# Fitting a minibinder to a pyrophosphokinase surface

How can a small helical protein grip a surface that mixes greasy side chains with hydroxyls, charges and exposed backbone? Burying nonpolar atoms is favorable, but polar groups stripped of water need new partners. The target posing this problem is 2-amino-4-hydroxy-6-hydroxymethyldihydropteridine pyrophosphokinase from Bacteroidales. All structures and binding effects here are computed, and none has been measured.

Target sequence: MIPEPQPVRVYLILGSNMGNRRRNLSTAVSLLVTQLAPWLFSDVRESEVLETEPWGMAPGSEPFLNQAISFETTVPPEPLLEVCKWVEQKLGRIAHEPEYDSEGRRIYRPRTIDIDIVLYGDRHVDTPALKIPHPQIEERDYAKRLLKQILY

Starting binder, 89 residues: NDEEEIKKYLKELSIIEILLKELLKNPFLSKRNKNQIKRLLKYIKRLKEDVENDPGSDDIEIAKDIVKMAVKELRIFVAEVIKAIKAAQ

Predicted structure:
Amino acid sequence: MIPEPQPVRVYLILGSNMGNRRRNLSTAVSLLVTQLAPWLFSDVRESEVLETEPWGMAPGSEPFLNQAISFETTVPPEPLLEVCKWVEQKLGRIAHEPEYDSEGRRIYRPRTIDIDIVLYGDRHVDTPALKIPHPQIEERDYAKRLLKQILY
Amino acid sequence: NDEEEIKKYLKELSIIEILLKELLKNPFLSKRNKNQIKRLLKYIKRLKEDVENDPGSDDIEIAKDIVKMAVKELRIFVAEVIKAIKAAQ
């Protein structure tokens, strides 16, 4: 990994709808901090935890608890994505192909933790693996609400 | 067993906390490393609490892997800080 020459403020949204959801969020943030420690240049800002309905999920899915965090880092977008995926794997995320119902809507499975990179400074990233700004920020009122709490 | 391994790694995290607190007293510690250590101490404490309060055996393999990897990464961090202190002397 080649670090960025200057720290960039990044914003993540974490979600959990399986197990002890609040502890999953807390542990995920702690893991991110321990993994990113050499490349953190600010305190981590944490939003409130917000519960949302499991729209588009399999029947019987529990509501999500969601939290936004922000911090400054020199870790580039793609290596940062790999750290996020690593935390998801360690907390028991089941890797699945995207699934769709008969009307073409995405089906979301229960997750111990889901971590999205939503903003990376002013950058736009558009690769098969990573889209920043995250395409669903504008469509999710809860995401806007959480991000507003931790804007720098 | 996994419970004994978790207790072992939690003790290792406690040793790392002691080392980090001692490093904060070092006059050659950079301001950047000082801030990093203060942040880490907050989140190490939080991680230990999350793992110690795990009520179920179903999460025990996950808890073990979490603390094991945290110990591994934090040992690397401590080693790098010690190198930086020696270079500053």
């Amino acid at each position: 990994m080649i670090p960025e020459p200057q720290p960039v403020r990044v914003y993540l949204i974490l979600g959990s709808n399986m197990g002890n959801r609040r502890r999953n969020l807390s542990t995920a943030v702690s893991l991110l901090v321990t993994q990113l420690a050499p490349w953190l240049f600010s305190d981590v800002r944490e939003s409130e935890v917000l519960e949302t309905e499991p729209w588009g999920m399999a029947p019987g899915s529990e509501p999500f608890l969601n939290q936004a965090i922000s911090f400054e880092t020199t870790v580039p977008p793609e290596p940062l994505l790999e750290v996020c995926k690593w935390v998801e794997q360690k907390l028991g995320r089941i890797a699945h192909e995207p699934e769709y119902d008969s009307e073409g809507r995405r089906i979301y499975r229960p997750r111990t933790i889901d971590i999205d990179i939503v903003l990376y400074g002013d950058r736009h990233v558009d690769t098969p693996a990573l889209k920043i700004p995250h395409p669903q920020i504008e469509e999710r009122d809860y995401a806007k609400r959480l991000l507003k709490q931790i804007l720098y | 067993n996994d419970e004994e391994e978790i207790k072992k790694y939690l003790k290792e995290l406690s040793i790392i906390e002691i080392l980090l607190k001692e490093l904060l007293k070092n006059p050659f510690l950079s301001k950047r490393n000082k801030n990093q250590i203060k942040r880490l101490l907050k989140y190490i404490k939080r991680l230990k609490e999350d793992v110690e309060n795990d009520p179920g055996s179903d999460d025990i393999e996950i808890a073990k892997d979490i603390v094991k990897m945290a110990v591994k990464e934090l040992r690397i961090f401590v080693a790098e800080v010690i190198k930086a202190i020696k270079a500053a002397q």

The binder meets the target through its second and third helices and the loop between them. Each mutant is made from the current lead, initially the starting binder, and compared with it. Mutations are always in the binder, and the residues they contact belong to the target.

## Leu47Phe

Leu47, on the second helix, rests against target Ser30. What does an aromatic ring do here?

Prediction: The mutant ranks worse and is set aside. Phenylalanine reaches Thr27 as well as Ser30, but binder Ile66 and Glu73 lose contacts. The extra bulk may push the third helix out of position.

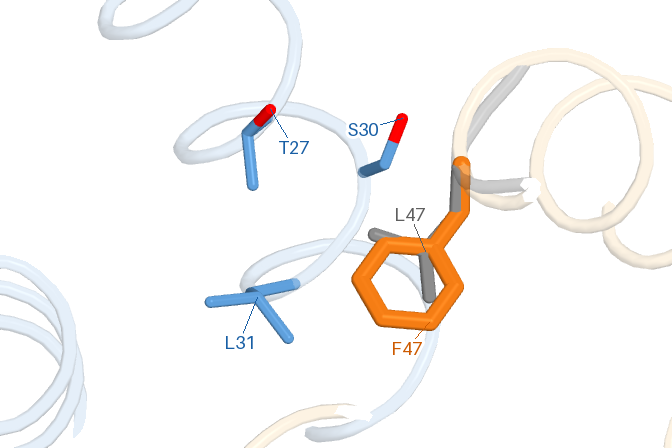
Leu47Phe near Thr27, Ser30 and Leu31, with the old side chain gray, the new one orange and target residues blue. Throughout, dashed lines are the polar contacts of just the one model drawn; the description keeps to bonds found in a majority of the models.

## Arg46Met/Leu47Phe

Arg46, also on the second helix, hydrogen-bonds to target Ser26 and forms a salt bridge with target Glu46. What happens when it becomes methionine and Leu47, beside Ser30, becomes phenylalanine?

Prediction: The pair is strongly deleterious, leaving no reliable bound structure. Leu47Phe alone costs less, so losing arginine's polar bonds probably adds to the damage.

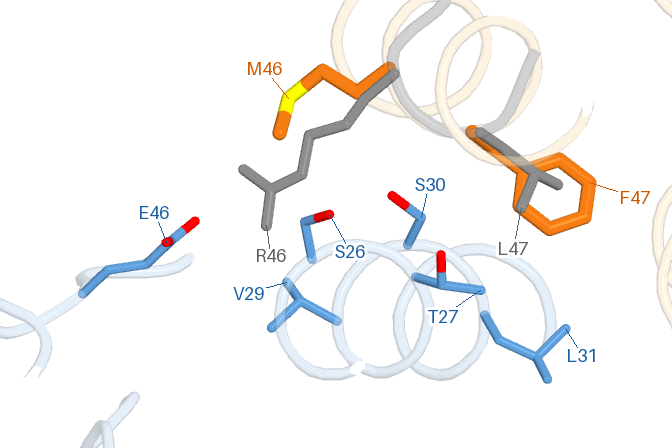
Arg46Met/Leu47Phe beside target Ser26, Ser30 and Glu46.

## Asp50Glu/Ile66Val

Asp50, late in the second helix, lies against target Arg23 and hydrogen-bonds to Ser26 and Thr27. Ile66, on the third, touches Thr27, Leu31 and Leu91. What if the first gains a carbon and the second loses one?

Prediction: Predicted affinity falls sharply. Glutamate keeps the hydrogen bonds, while valine no longer reaches Leu91. A strained carboxylate or looser packing could be responsible.

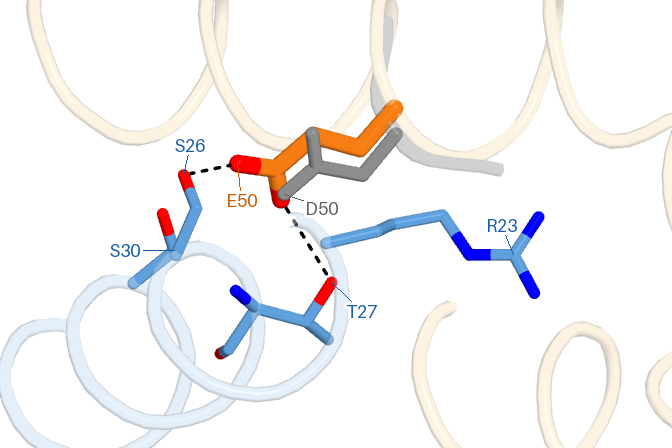
Asp50Glu with target Arg23, Ser26 and Thr27.

## Gln36Ile/Asp58Ile

Gln36, on the second helix, hydrogen-bonds to the backbone of target Ala37. Asp58, in the loop, has no lasting partner. How do two isoleucines fare?

Prediction: They are predicted to stabilize the complex, and this mutant becomes the current lead. Ile36 nestles against Ala37 and Pro38, and Ile58 grazes Thr27. Binder Arg32 gains a hydrogen bond to the backbone of target Leu40, although binder Ile66 and Glu73 each lose a contact. Added nonpolar contact may explain the gain, but neither mutation can be credited separately.

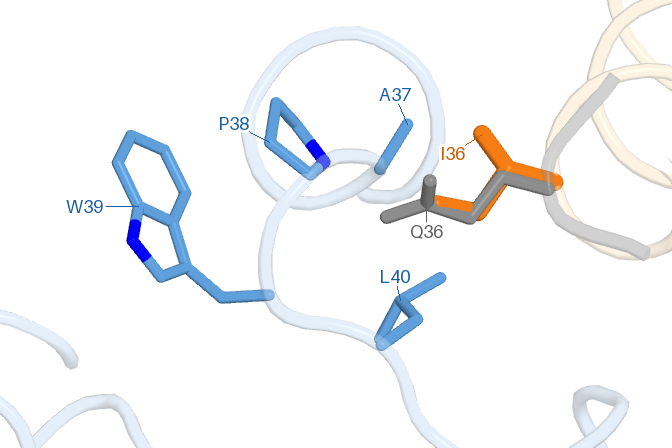
Gln36Ile beside target Ala37 and Pro38.

## Asp59Tyr

Asp59, in the loop, only brushes target Arg93. Does a large aromatic side chain make a difference?

Prediction: The mutation is predicted to be neutral and is not kept. Tyrosine merely skims Arg23, suggesting that this position is peripheral.

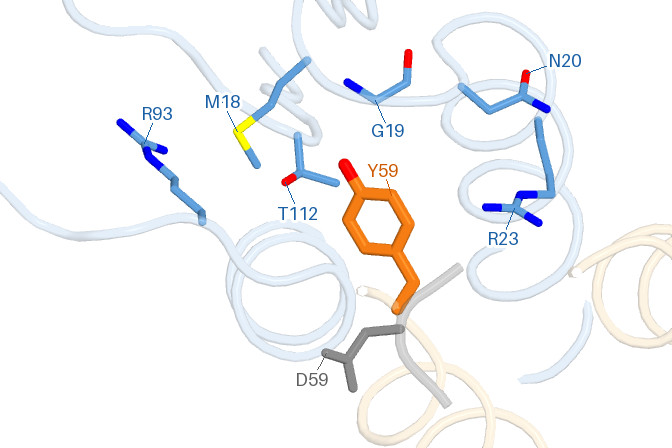
Asp59Tyr in the vicinity of target Arg23 and Arg93.

## Arg32Tyr/Asp50Ser

Arg32, early in the second helix, lies against target Phe41 and hydrogen-bonds to the backbone of Pro38 and Leu40. Asp50 bonds to Ser26 and Thr27 and, in the current lead, pairs with Arg23's charge. Can hydroxyl-bearing residues stand in for both?

Prediction: This mutant ranks far worse, with no dependable binding arrangement. A hydroxyl probably cannot reproduce either charged group's bonds, though the blame cannot be divided.

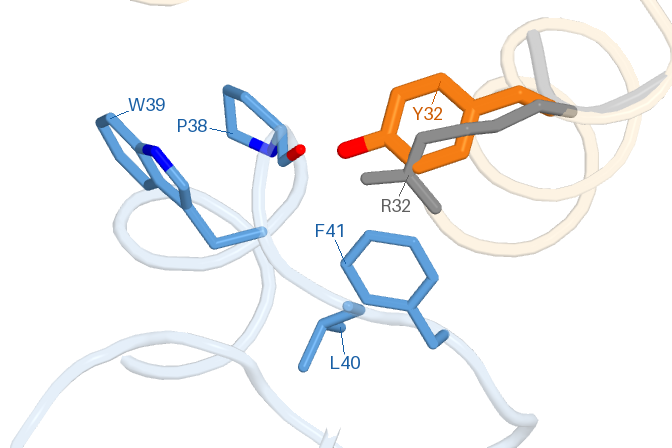
Arg32Tyr overlaid on the earlier design's pose, near target Pro38, Leu40 and Phe41.

## Tyr43Met

Tyr43, midway along the second helix, covers target Val29, Ser30 and Val33 and hydrogen-bonds to Glu46. How does a flexible nonpolar chain compare?

Prediction: Methionine is predicted to destabilize the complex greatly. It touches the same patch, but the Glu46 bond disappears, as does binder Leu47's contact with Ser30. The rigid ring, its hydroxyl or both appear to matter.

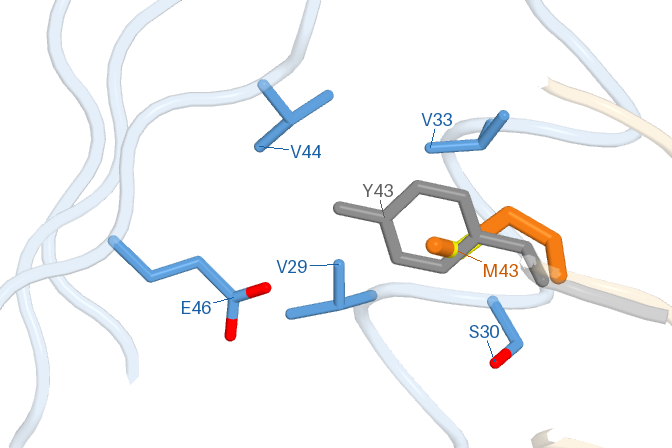
Tyr43Met with target Val29, Ser30, Val33 and Glu46.

## Arg32Glu/Tyr43Trp

Arg32 bonds to the target's loop backbone, while Tyr43 spans the patch from Val33 to Glu46. What follows from reversing the charge of one and enlarging the ring of the other?

Prediction: The mutant is a much poorer predicted binder, and its placement is uncertain. Glutamate cannot donate hydrogen bonds to backbone carbonyls, and tryptophan lacks the hydroxyl and may crowd the site. Either could account for the result.

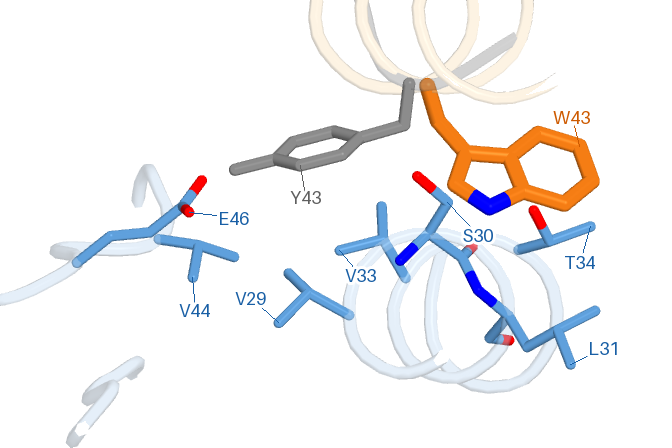
Tyr43Trp overlaid on the earlier design's pose, near target Val29, Val33 and Glu46.

## Tyr43Asn/Asp59His

Here a small amide replaces the ring covering target Val29, Ser30 and Val33, and histidine replaces the aspartate that brushes Arg93. How does this combination rank?

Prediction: It ranks far worse. Asn43 makes new hydrogen bonds to Ser30 and Thr34 but loses Val29 and Glu46, and His59 finds no stable partner. Since position 59 tolerates tyrosine, the missing ring at 43 is the likelier cause.

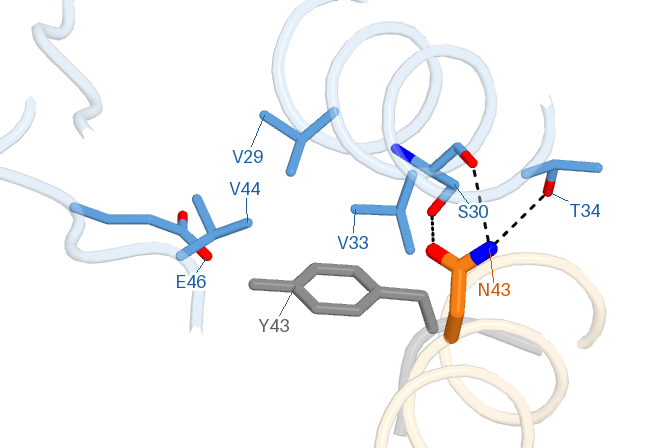
Tyr43Asn among target Val29, Ser30, Val33, Thr34 and Glu46.

## Ile36Thr/Glu52Lys

Ile36 sits against target Ala37 and Pro38, while Glu52, on the second helix, makes no persistent contact. What do threonine and a charge reversal bring?

Prediction: Predicted affinity holds about level, and the current lead stays. Thr36 touches only Ala37, and Lys52 has no regular partner. The Pro38 contact seems dispensable, or its loss is offset.

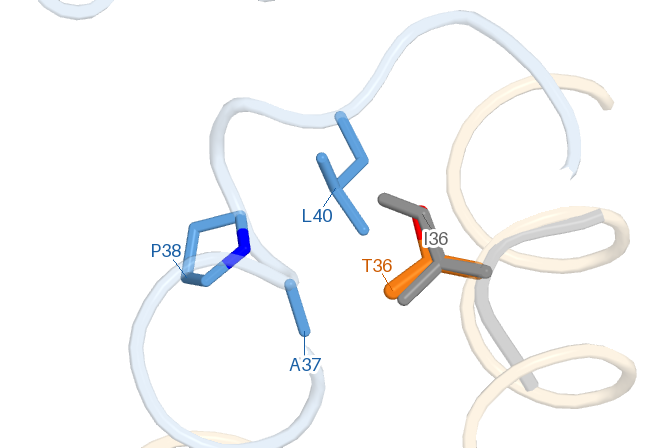
Ile36Thr next to target Ala37 and Pro38.

## Arg39Leu

Arg39, on the second helix, hydrogen-bonds to the backbone of target Ser42 and forms a salt bridge with Asp43. What is the effect of a purely nonpolar side chain?

Prediction: The mutant ranks about the same and is not carried forward. Leucine settles against Val33, Asp43 and Val44, and binder Tyr43 also reaches Val44. New packing plausibly compensates for the lost polar bonds.

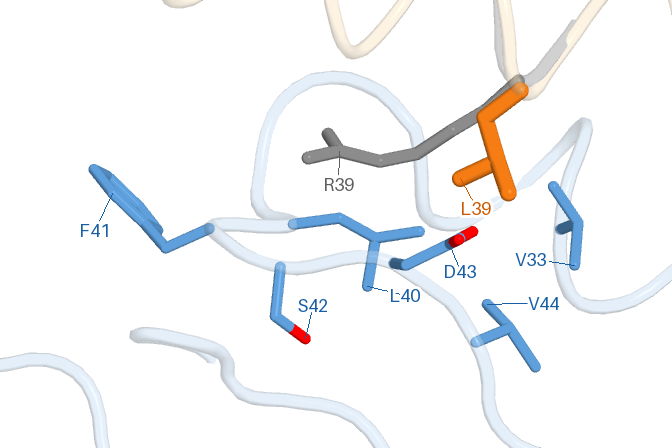
Arg39Leu with target Val33, Ser42, Asp43 and Val44.

## Asp50His

Asp50 links target Arg23, Ser26 and Thr27. Can an imidazole ring do the same job?

Prediction: Histidine is predicted to be severely deleterious, and no convincing complex emerges. Bulkier and without a negative charge, it presumably suits this polar cluster poorly.

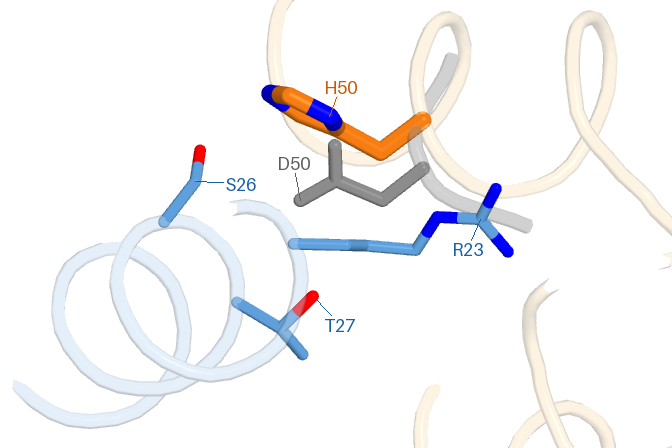
Asp50His facing target Arg23, Ser26 and Thr27.

## Arg32Lys/Glu61Gln

Arg32 touches target Phe41 and bonds to the backbone of Pro38 and Leu40. Glu61, on the third helix, has no consistent contact. How do two conservative mutations fare?

Prediction: Predicted affinity falls. Lys32 keeps Phe41 but loses both hydrogen bonds, while Gln61 remains unengaged. This suggests that arginine's forked guanidinium group offers more than positive charge.

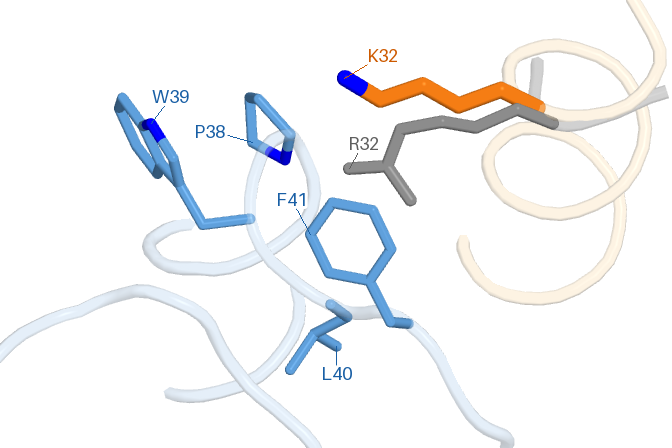
Arg32Lys beside target Pro38, Leu40 and Phe41.

## Tyr43Gly/Ala70Tyr

Tyr43 contacts target Val29, Ser30, Val33 and Glu46, whereas Ala70, on the third helix, has no firm partner. What if the tyrosine moves from one position to the other?

Prediction: The mutant ranks far worse and has no trustworthy docked structure. Glycine removes the side-chain contacts and may weaken the helix, and Tyr70 could also clash.

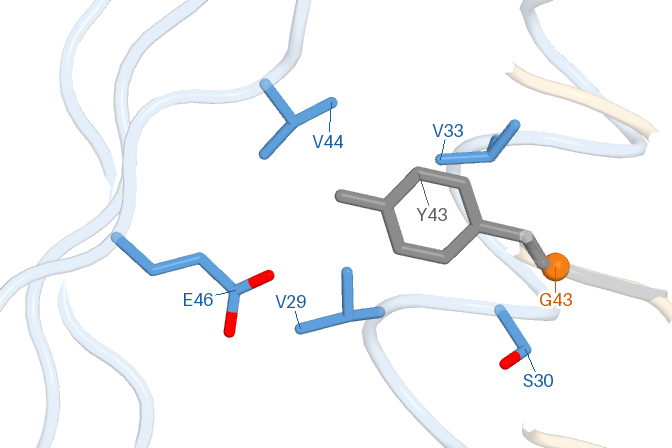
Tyr43Gly opposite target Val29, Ser30, Val33 and Glu46.

## Met69Ala

Met69, on the third helix, leans on target Trp86. What happens when it shrinks to a methyl group?

Prediction: The mutant is a better predicted binder and becomes the current lead. Alanine still touches Trp86, while binder Ile66 regains Thr27 and binder Glu73 regains Gln35. The smaller side chain may let the helix sit closer.

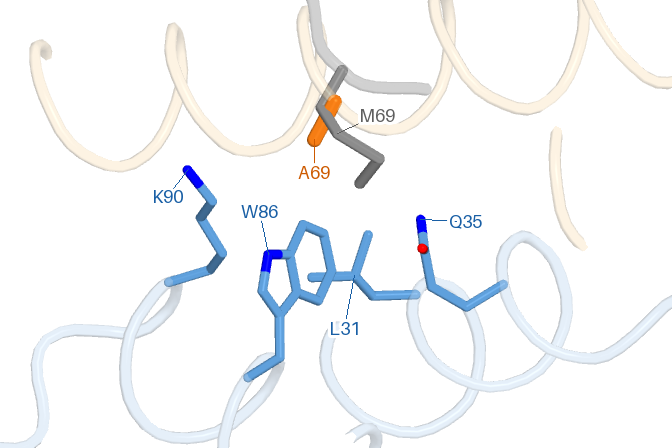
Met69Ala near target Leu31, Gln35 and Trp86.

## What this target wants from a binder

The best design carries Gln36Ile/Asp58Ile/Met69Ala. It ranks far better than the start, and its interface is predicted with confidence.

Final sequence: NDEEEIKKYLKELSIIEILLKELLKNPFLSKRNKNIIKRLLKYIKRLKEDVENDPGSIDIEIAKDIVKAAVKELRIFVAEVIKAIKAAQ

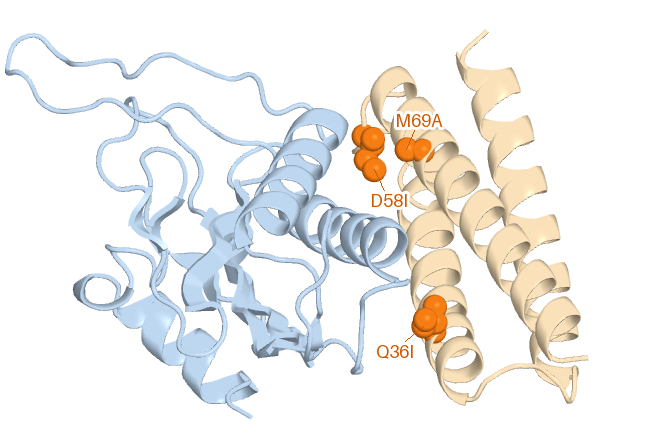
The final complex, with the target pale blue, the binder pale orange and side chains that differ from the start as orange spheres.

The predictions favor a second helix with precisely matched side chains. Binder Tyr43 supplies a ring for the target's Val29/Val33 patch and a hydroxyl for Glu46, and binder Asp50 places a short carboxylate among Arg23, Ser26 and Thr27. Evidence from combined mutations also favors arginine at 32, for the target's loop backbone, and at 46, for Ser26 and Glu46.

Around these, the predictions favor modest nonpolar residues: leucine at 47, alanine at 69 against target Trp86, and the isoleucine pair at 36 and 58. Binder Ile66, which reaches target Leu31 and Leu91, is worth retaining, though it is never mutated alone. Binder positions 36, 39 and 59 appear to allow some variety.

The changes to avoid, by these predictions, are added bulk at 47, swapping away the groups that make the central polar bonds, and assuming that a similar side chain will serve as well.